Nanobody design against a sponge nucleotidyl transferase domain-containing protein

The nanobody covers the C-terminal end of its target, a nucleotidyl transferase domain-containing protein from Amphimedon queenslandica. On this surface, short strands bearing leucine and valine lead into an acidic tail that ends in phenylalanine. All structures here are computed, and every judgment of binding comes from a prediction, not a measurement.

Target sequence: MEANRMIGQHSSSFMLDSGTSGQGIKSSAISGDSVVDESTQLSDKVSVKRSMIGRHCVIGEKVKVINSVIMDHVVIGESCTIQNSILCNQVRLEEKATLKDCTVGPRVTINSKAEHKGELLVEDSELDF

Starting nanobody: QVQLQESGGGLVQPGGSLRLSCTASESSVRIKNMGWYRQISGKERELVARINSETGRTDYSDSVKGRFTITRDNTKNTVYLQMNSLKRGDTAVYYCNAVIVENGIKRLIWGQGTQVTVSS

Predicted complex (target, then binder):
Amino acid sequence: MEANRMIGQHSSSFMLDSGTSGQGIKSSAISGDSVVDESTQLSDKVSVKRSMIGRHCVIGEKVKVINSVIMDHVVIGESCTIQNSILCNQVRLEEKATLKDCTVGPRVTINSKAEHKGELLVEDSELDF
Amino acid sequence: QVQLQESGGGLVQPGGSLRLSCTASESSVRIKNMGWYRQISGKERELVARINSETGRTDYSDSVKGRFTITRDNTKNTVYLQMNSLKRGDTAVYYCNAVIVENGIKRLIWGQGTQVTVSS
């Protein structure tokens, strides 16, 4: 629970900016049931609900993360939506990608505007039979 | 987007036969393998049969060996499951899956499932 207080929706001392009425409105929202590592960079208008975001991630503007686990060193381009998904270490999502009910293996890059639902996505050397 | 379309499920008496089919909706994707899994009520989804689309190698669960046969038609991206000598224990929802490759990424995708009921 302490990590939520460091970044979460109530980290007002941590998330203090010039304020909405002062022209700069805090536009990122982290729910109290979410954990975001302090080393991770969140851009404007990011929404994080019921999710865990690990170390050294970079989260672009307008990204929504819902009921998801994002591991370490993940880069998410602007306007992505991640729901009910797991993103492993070093995953990269290009802008405007949408993932629902997916598991993305390490070092995978998801292309711009891609939409995936209910999939496991891994590097080509995986899932051999 | 690639989608799997299943057909062929239904009601059959013990000892009867059914043939399931599953077709991938996109002809341009490379399919590594396709297969059938089933979920018996109250249990986890389990492998039934799978076929490597490139080599033709097959793999069957012990419970279906000798009774079920998986075959493929690569020109139509279709896999078939011939189910003979059906038993009440084969009653389940049968799901098709496929492993496809696109842009260096393997994706495991699933169909919606088709019910097979073995009952007198």

Numbering is sequential along each chain, without an antibody scheme. The binder's CDR3 runs alongside the target, with Gly104, Lys106 and Leu108 pairing backbone to backbone with target Asp124, Val122 and Leu120, respectively. Binder Arg107 lies against target His116 and Leu121 and forms a salt bridge with Glu119, while CDR1 and CDR2 gather around target Phe129.

The first mutant combines Asn33→Val in CDR1 with Asn103→Gln in CDR3. Asn33 rests against target Phe129, and Asn103 grazes target Asn111. The pair is predicted to destabilize the complex. No reliable pose emerges, so the contacts cannot show which substitution is responsible.

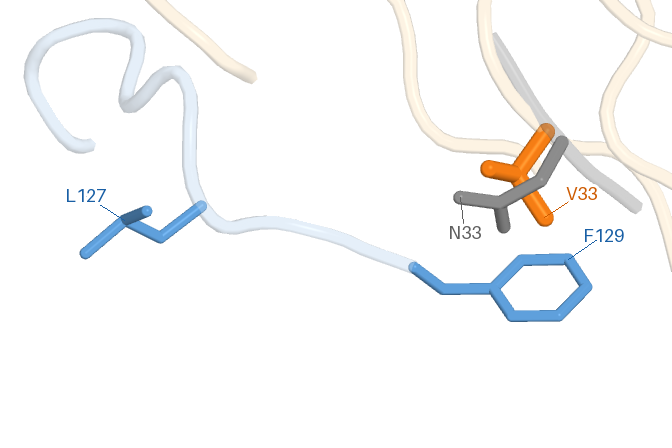
Asn33→Val is shown with the old side chain gray, the new one orange, and target Leu127 and Phe129 blue. Dashes in these pictures mark polar contacts in a single prediction; a bond that most other predictions lack is treated as absent in the text.

Arg57→Ser in CDR2 comes with Lys106→Tyr. Arg57 hydrogen-bonds to the backbone of target Phe129. Lys106, besides its backbone pairing, lies along target Asp124, Glu126 and Leu127, bonds to the backbones of Asp124 and Glu126, and forms a salt bridge with Asp128. This mutant is predicted to destabilize the complex severely, and its placement is uncertain. Either lost positive charge could matter beside so acidic a tail.

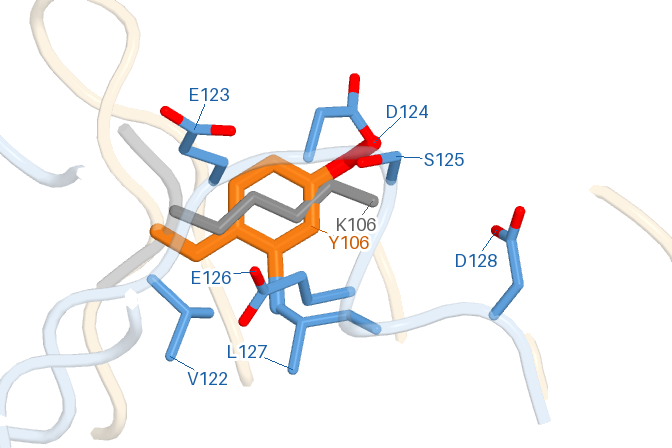
Lys106→Tyr is shown beside the target stretch from Val122 to Asp128.

Lys106→Arg, made alone, changes the side chain that reaches target Asp128 while keeping its charge. The prediction is a much less stable complex, with no dependable pose. Charge alone evidently does not suffice, and the broad guanidinium group may fit poorly where the slimmer lysine meets the tail.

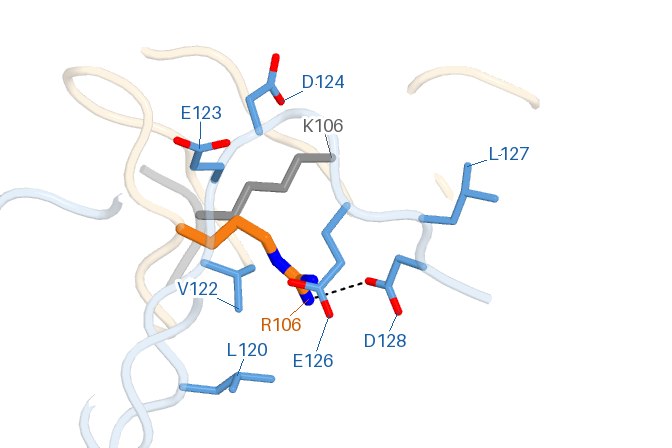
Lys106→Arg appears with target residues including Val122, Asp124, Glu126 and Asp128.

Val101→Tyr and Lys106→Trp put aromatic rings into CDR3, where Val101 brushes target Asp124 and Lys106 engages the acidic tail. Together they are predicted to destabilize the complex greatly. The binder cannot be placed reliably. Crowding at position 106 is plausible, though the tyrosine may contribute.

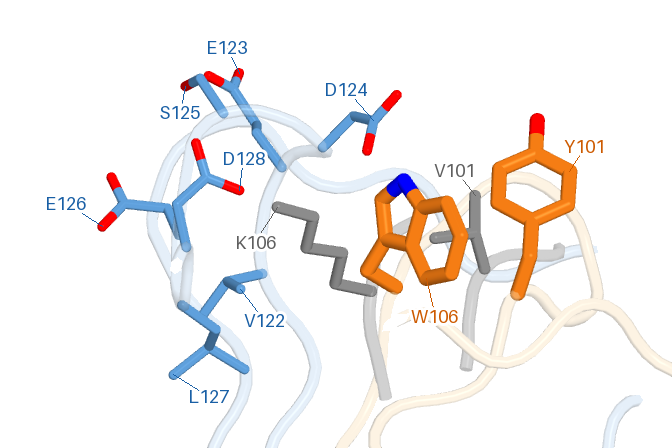
Lys106→Trp and Val101→Tyr are laid onto the earlier design's pose, beside target Val122 through Asp128.

Lys106→Ser puts a short, neutral side chain in place of the lysine that bridges to target Asp128. It is predicted to stabilize the complex and becomes the best design so far. Ser106 keeps the pairing with target Val122 and the contacts with Asp124, but gives up the rest of the tail. Binder Lys32 now forms a salt bridge with target Asp124 and bonds to the backbones of Asp124 and Glu126. The smaller residue may let the tail settle against this other lysine.

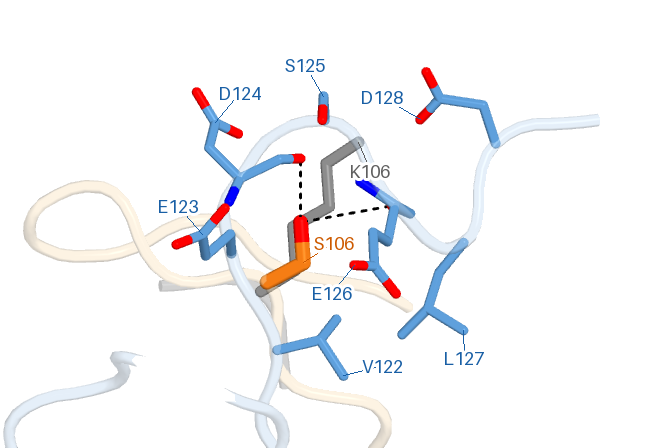
Lys106→Ser is drawn against target Val122 through Asp128.

On the Ser106 design, Asn33→Met is paired with Ile109→Gln in CDR3. Asn33 here touches target Phe129 and bonds to the backbone of Leu127, while Ile109 leans on target Glu119. A large loss of stability is predicted, and no trustworthy pose results. Methionine cannot reproduce the amide's hydrogen bonding, which may be part of the cost.

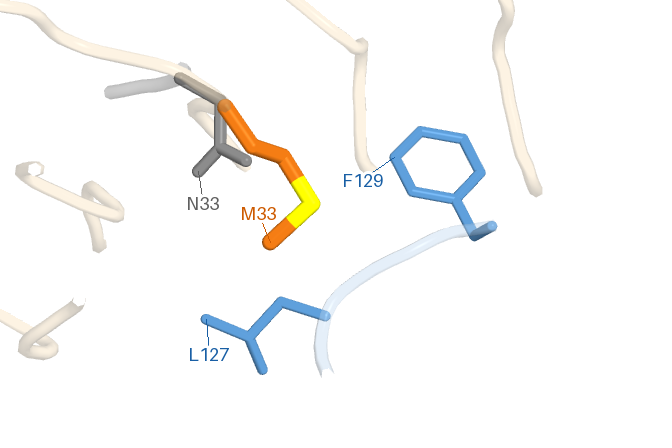
Asn33→Met is shown near target Leu127 and Phe129.

Asn52→Arg lengthens a CDR2 residue that contacts target Phe129 and bonds to its backbone. The substitution is predicted to destabilize the complex. Arginine keeps both interactions, and binder Ser106 gains a hydrogen bond to target Asp124, but binder Asn33 loses its bond to target Leu127. The longer side chain may shift the tail unfavorably.

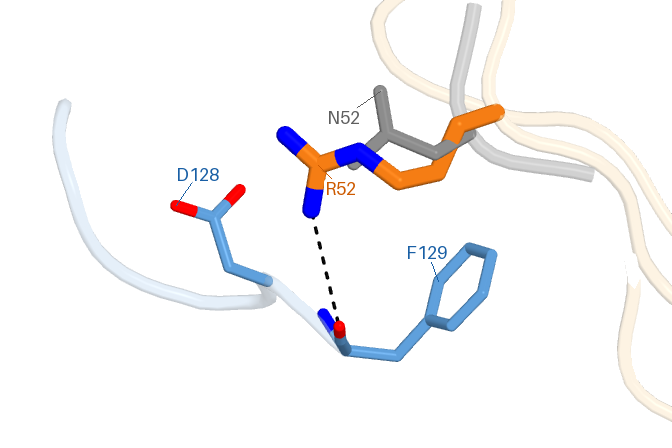
Asn52→Arg appears beside target Asp128 and Phe129.

Arg50→Ser shortens a CDR2 residue lying against target Phe129, and Val101→His replaces one that only skims target Asp124. The modelled complex is far less stable. His101 touches and hydrogen-bonds to Asp124, binder Ser106 adds bonds to it too, and binder Val99 reaches Phe129. However, Ser50 has no lasting contact, and binder Lys32 loses its hold on the tail. The new bonds apparently do not repay those losses.

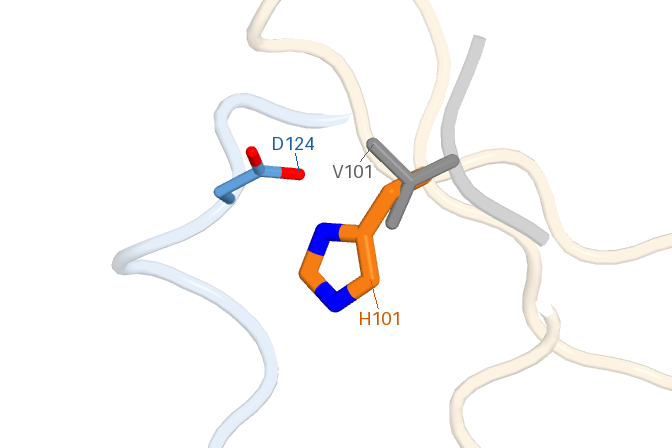
Val101→His is shown with target Asp124, the old binder laid onto the new pose.

Leu108→Gly removes the CDR3 side chain that rests on target Leu120, where the backbones also pair. This is predicted to destabilize the complex sharply, leaving no well-defined pose. Glycine offers little nonpolar surface and makes the chain more flexible, so it probably weakens both packing and strand pairing.

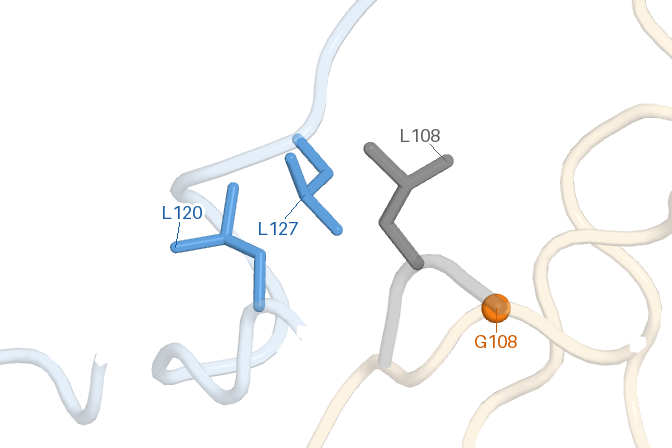
Leu108→Gly is drawn with target Leu120 and Leu127.

In the next mutant, Arg50→Tyr accompanies Ser106→Leu. Arg50 contacts target Phe129, while Ser106 pairs with target Val122 and sits against Asp124. Predicted stability falls steeply, and the arrangement of the chains is unresolved. A branched side chain may crowd position 106, but its effect cannot be separated from the tyrosine's.

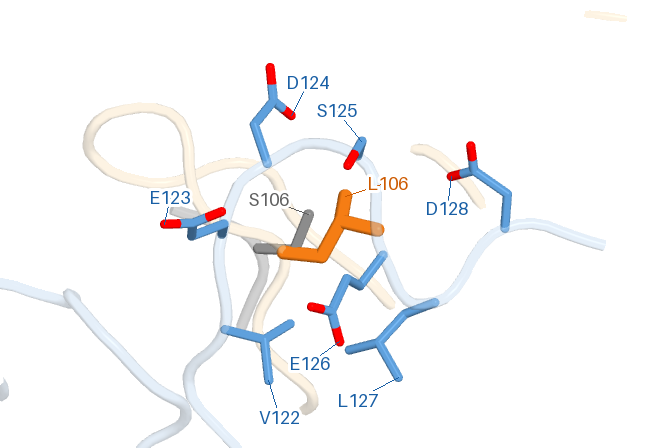
Ser106→Leu is laid onto the earlier design's pose, alongside target Val122 through Asp128.

Arg57→Ile and Val99→Asn alter residues that lie against target Phe129 and Leu127, respectively. The combination is predicted to be strongly destabilizing. Without a reliable pose the cause stays open, although a polar amide at CDR3 position 99 would seem a poor partner for leucine.

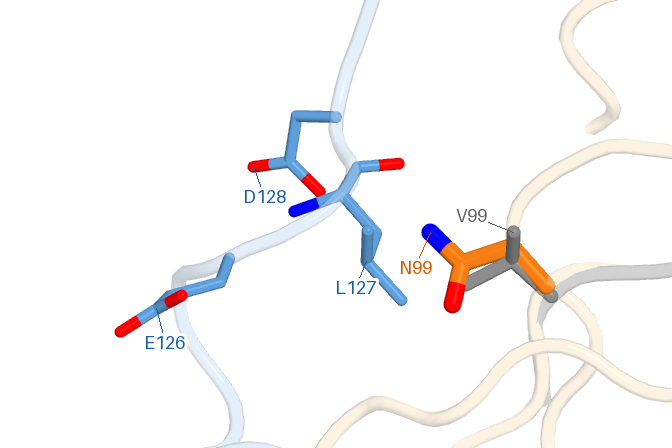
Val99→Asn is placed on the earlier design's pose, near target Glu126, Leu127 and Asp128.

Arg50→Tyr and Asn52→Gly both change CDR2 residues that touch target Phe129, with Asn52 also bonding to its backbone. They are predicted to destabilize the complex by a wide margin, and the binder finds no convincing position. Reshaping both side chains may dismantle the seat for the phenylalanine.

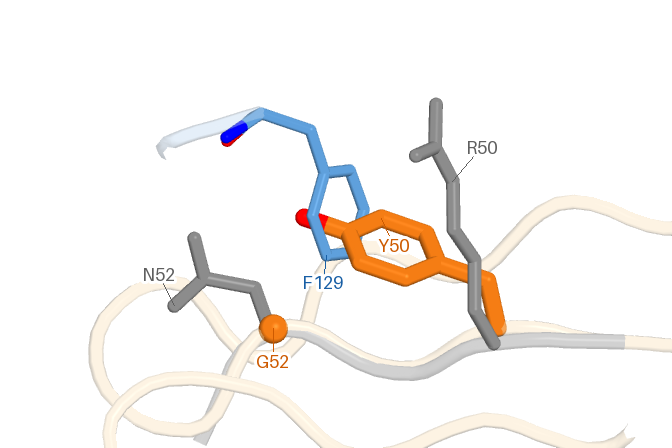
Arg50→Tyr and Asn52→Gly are laid onto the earlier design's pose around target Phe129.

Asn33→Asp is combined with Leu108→Ile. Asn33 meets target Phe129 and the backbone of Leu127, and Leu108 lies paired with target Leu120. Although both substitutions preserve size, the computed complex is much less stable and has no clear pose. The acidic tail could repel aspartate, or isoleucine's branching near the backbone could spoil the fit against Leu120.

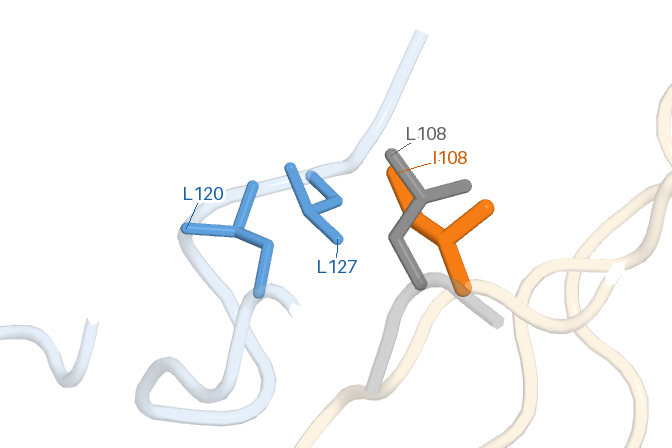
Leu108→Ile is shown beside target Leu120 and Leu127.

Asn103→Gly and Gly104→Arg change neighbors in CDR3. Asn103 has only a glancing contact with target Asn111, and Gly104 pairs with the backbone of target Asp124. This mutant is predicted to stabilize the complex, so both substitutions join Ser106 in the best design so far. Arg104 keeps the backbone pairing, and Gly103 makes no persistent contact. Binder Lys32 loses its bond to target Glu126, binder Arg107 loses one to target His116, and binder Asp59 leaves target Phe129. These contacts do not explain the gain. An easier turn at glycine or added positive charge near the acidic tail might.

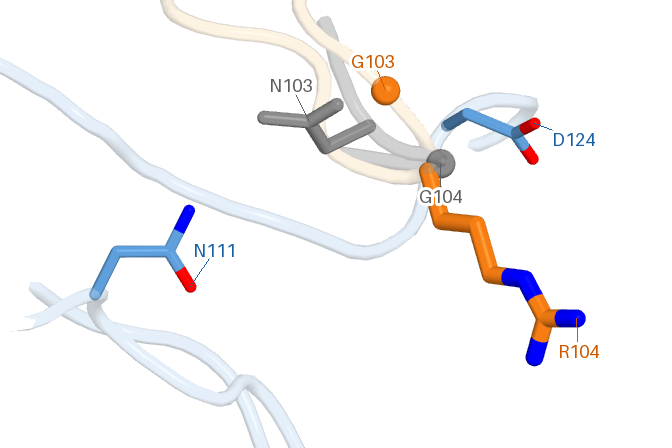
Gly104→Arg and Asn103→Gly appear with target Asn111 and Asp124.

Val101→Ala is then made with Ser106→Lys, which restores the starting lysine. In the best design so far, Val101 has no consistent target contact and Ser106 only pairs with target Val122. The predicted complex is more stable, and both substitutions are carried forward. Ala101 grazes target Asp124. Lys106 rests on Asp124, bonds to the backbones of Asp124 and Glu126, and bridges to target Asp128. Binder Lys32 loses its own bridge to Asp128, and binder Ile105 eases away from target Val108 and Leu121. Since serine was preferred earlier, the choice at 106 may depend on the surrounding loop, though alanine could also account for the gain.

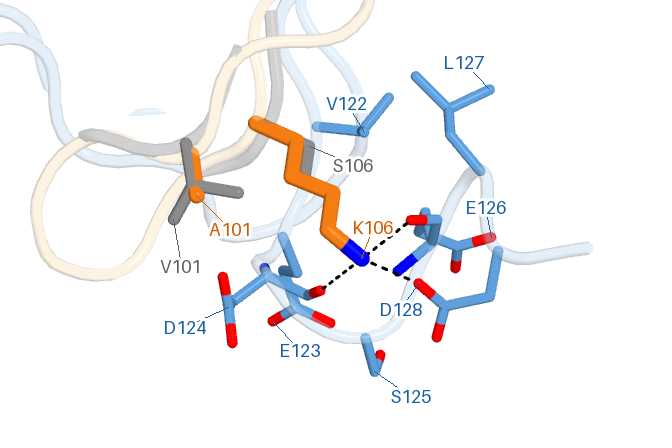
Ser106→Lys and Val101→Ala are drawn beside target Val122 through Asp128.

Arg50→Met and Arg104→Asp replace an arginine touching target Phe129 and another paired with the backbone of target Asp124. The mutant is predicted to destabilize the complex. Both contacts survive, so they offer no explanation. The likelier cause is electrostatic, as the binder becomes more negative while facing an acidic surface.

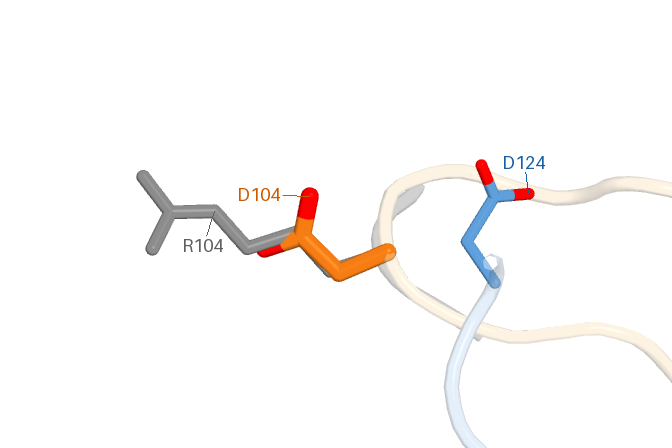
Arg104→Asp is shown next to target Asp124.

Asn52→Gly is tried with Val99→Phe. Asn52 holds target Phe129 through packing and a hydrogen bond to its backbone, and Val99 meets target Leu127. Marked destabilization is predicted, with no credible pose. The missing amide, an oversized ring against Leu127, or both could be responsible.

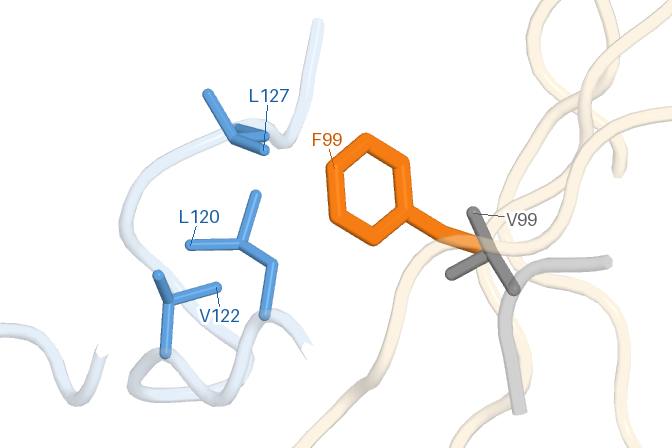
Val99→Phe appears with target Leu120, Val122 and Leu127.

Ile105→Leu moves the branch point of a CDR3 side chain that lightly touches target Val108, Thr109 and Leu121 through Asp124. It is predicted to destabilize the complex greatly. Leu105 sits more closely against target Val108 and Leu121, but binder Arg104 loses its pairing with target Asp124, and binder Lys106 loses its packing on Asp124 and its bond to target Glu126. Accommodating leucine seems to pull the neighboring residues out of position.

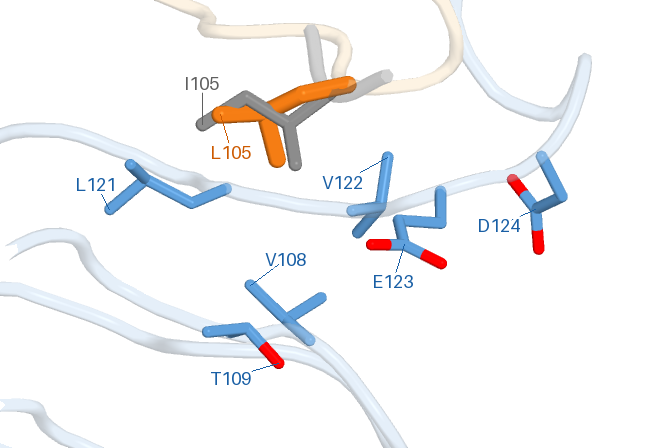
Ile105→Leu is drawn with target Val108, Thr109 and Leu121 through Asp124.

The best design overall carries Val101→Ala, Asn103→Gly and Gly104→Arg, with lysine back at position 106. It is predicted to form a far more stable complex than the starting nanobody.

Final sequence: QVQLQESGGGLVQPGGSLRLSCTASESSVRIKNMGWYRQISGKERELVARINSETGRTDYSDSVKGRFTITRDNTKNTVYLQMNSLKRGDTAVYYCNAVIAEGRIKRLIWGQGTQVTVSS

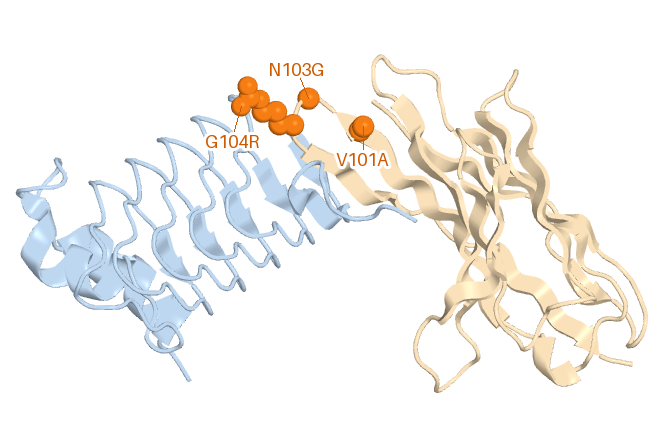
The whole final complex is shown with the target pale blue, the binder pale orange, and the side chains that differ from the start as orange spheres.

The predictions favor a binder whose CDR3 backbone pairs with target Asp124, Val122 and Leu120 through positions 104, 106 and 108. Along that stretch, single substitutions support isoleucine over leucine at 105 and leucine over glycine at 108. Position 106 accepts serine or lysine, while every mutant with arginine, leucine or an aromatic ring there is predicted to be far less stable. Ala101, Gly103 and Arg104 suit the loop, though none is tested alone. Binder Arg107, which is never varied, and Ile109 cover target Glu119.

At the tail, the predictions favor keeping the small, nonpolar Val99 against target Leu127, and the binder's polar Asn33 and Asn52 and long, basic Arg50 and Arg57 around target Phe129. Apart from Asn52, that evidence comes only from paired substitutions. They disfavor making the binder more negative near the acidic tail, stripping side chains from around the phenylalanine, and gaining local packing at the expense of CDR3 backbone pairing.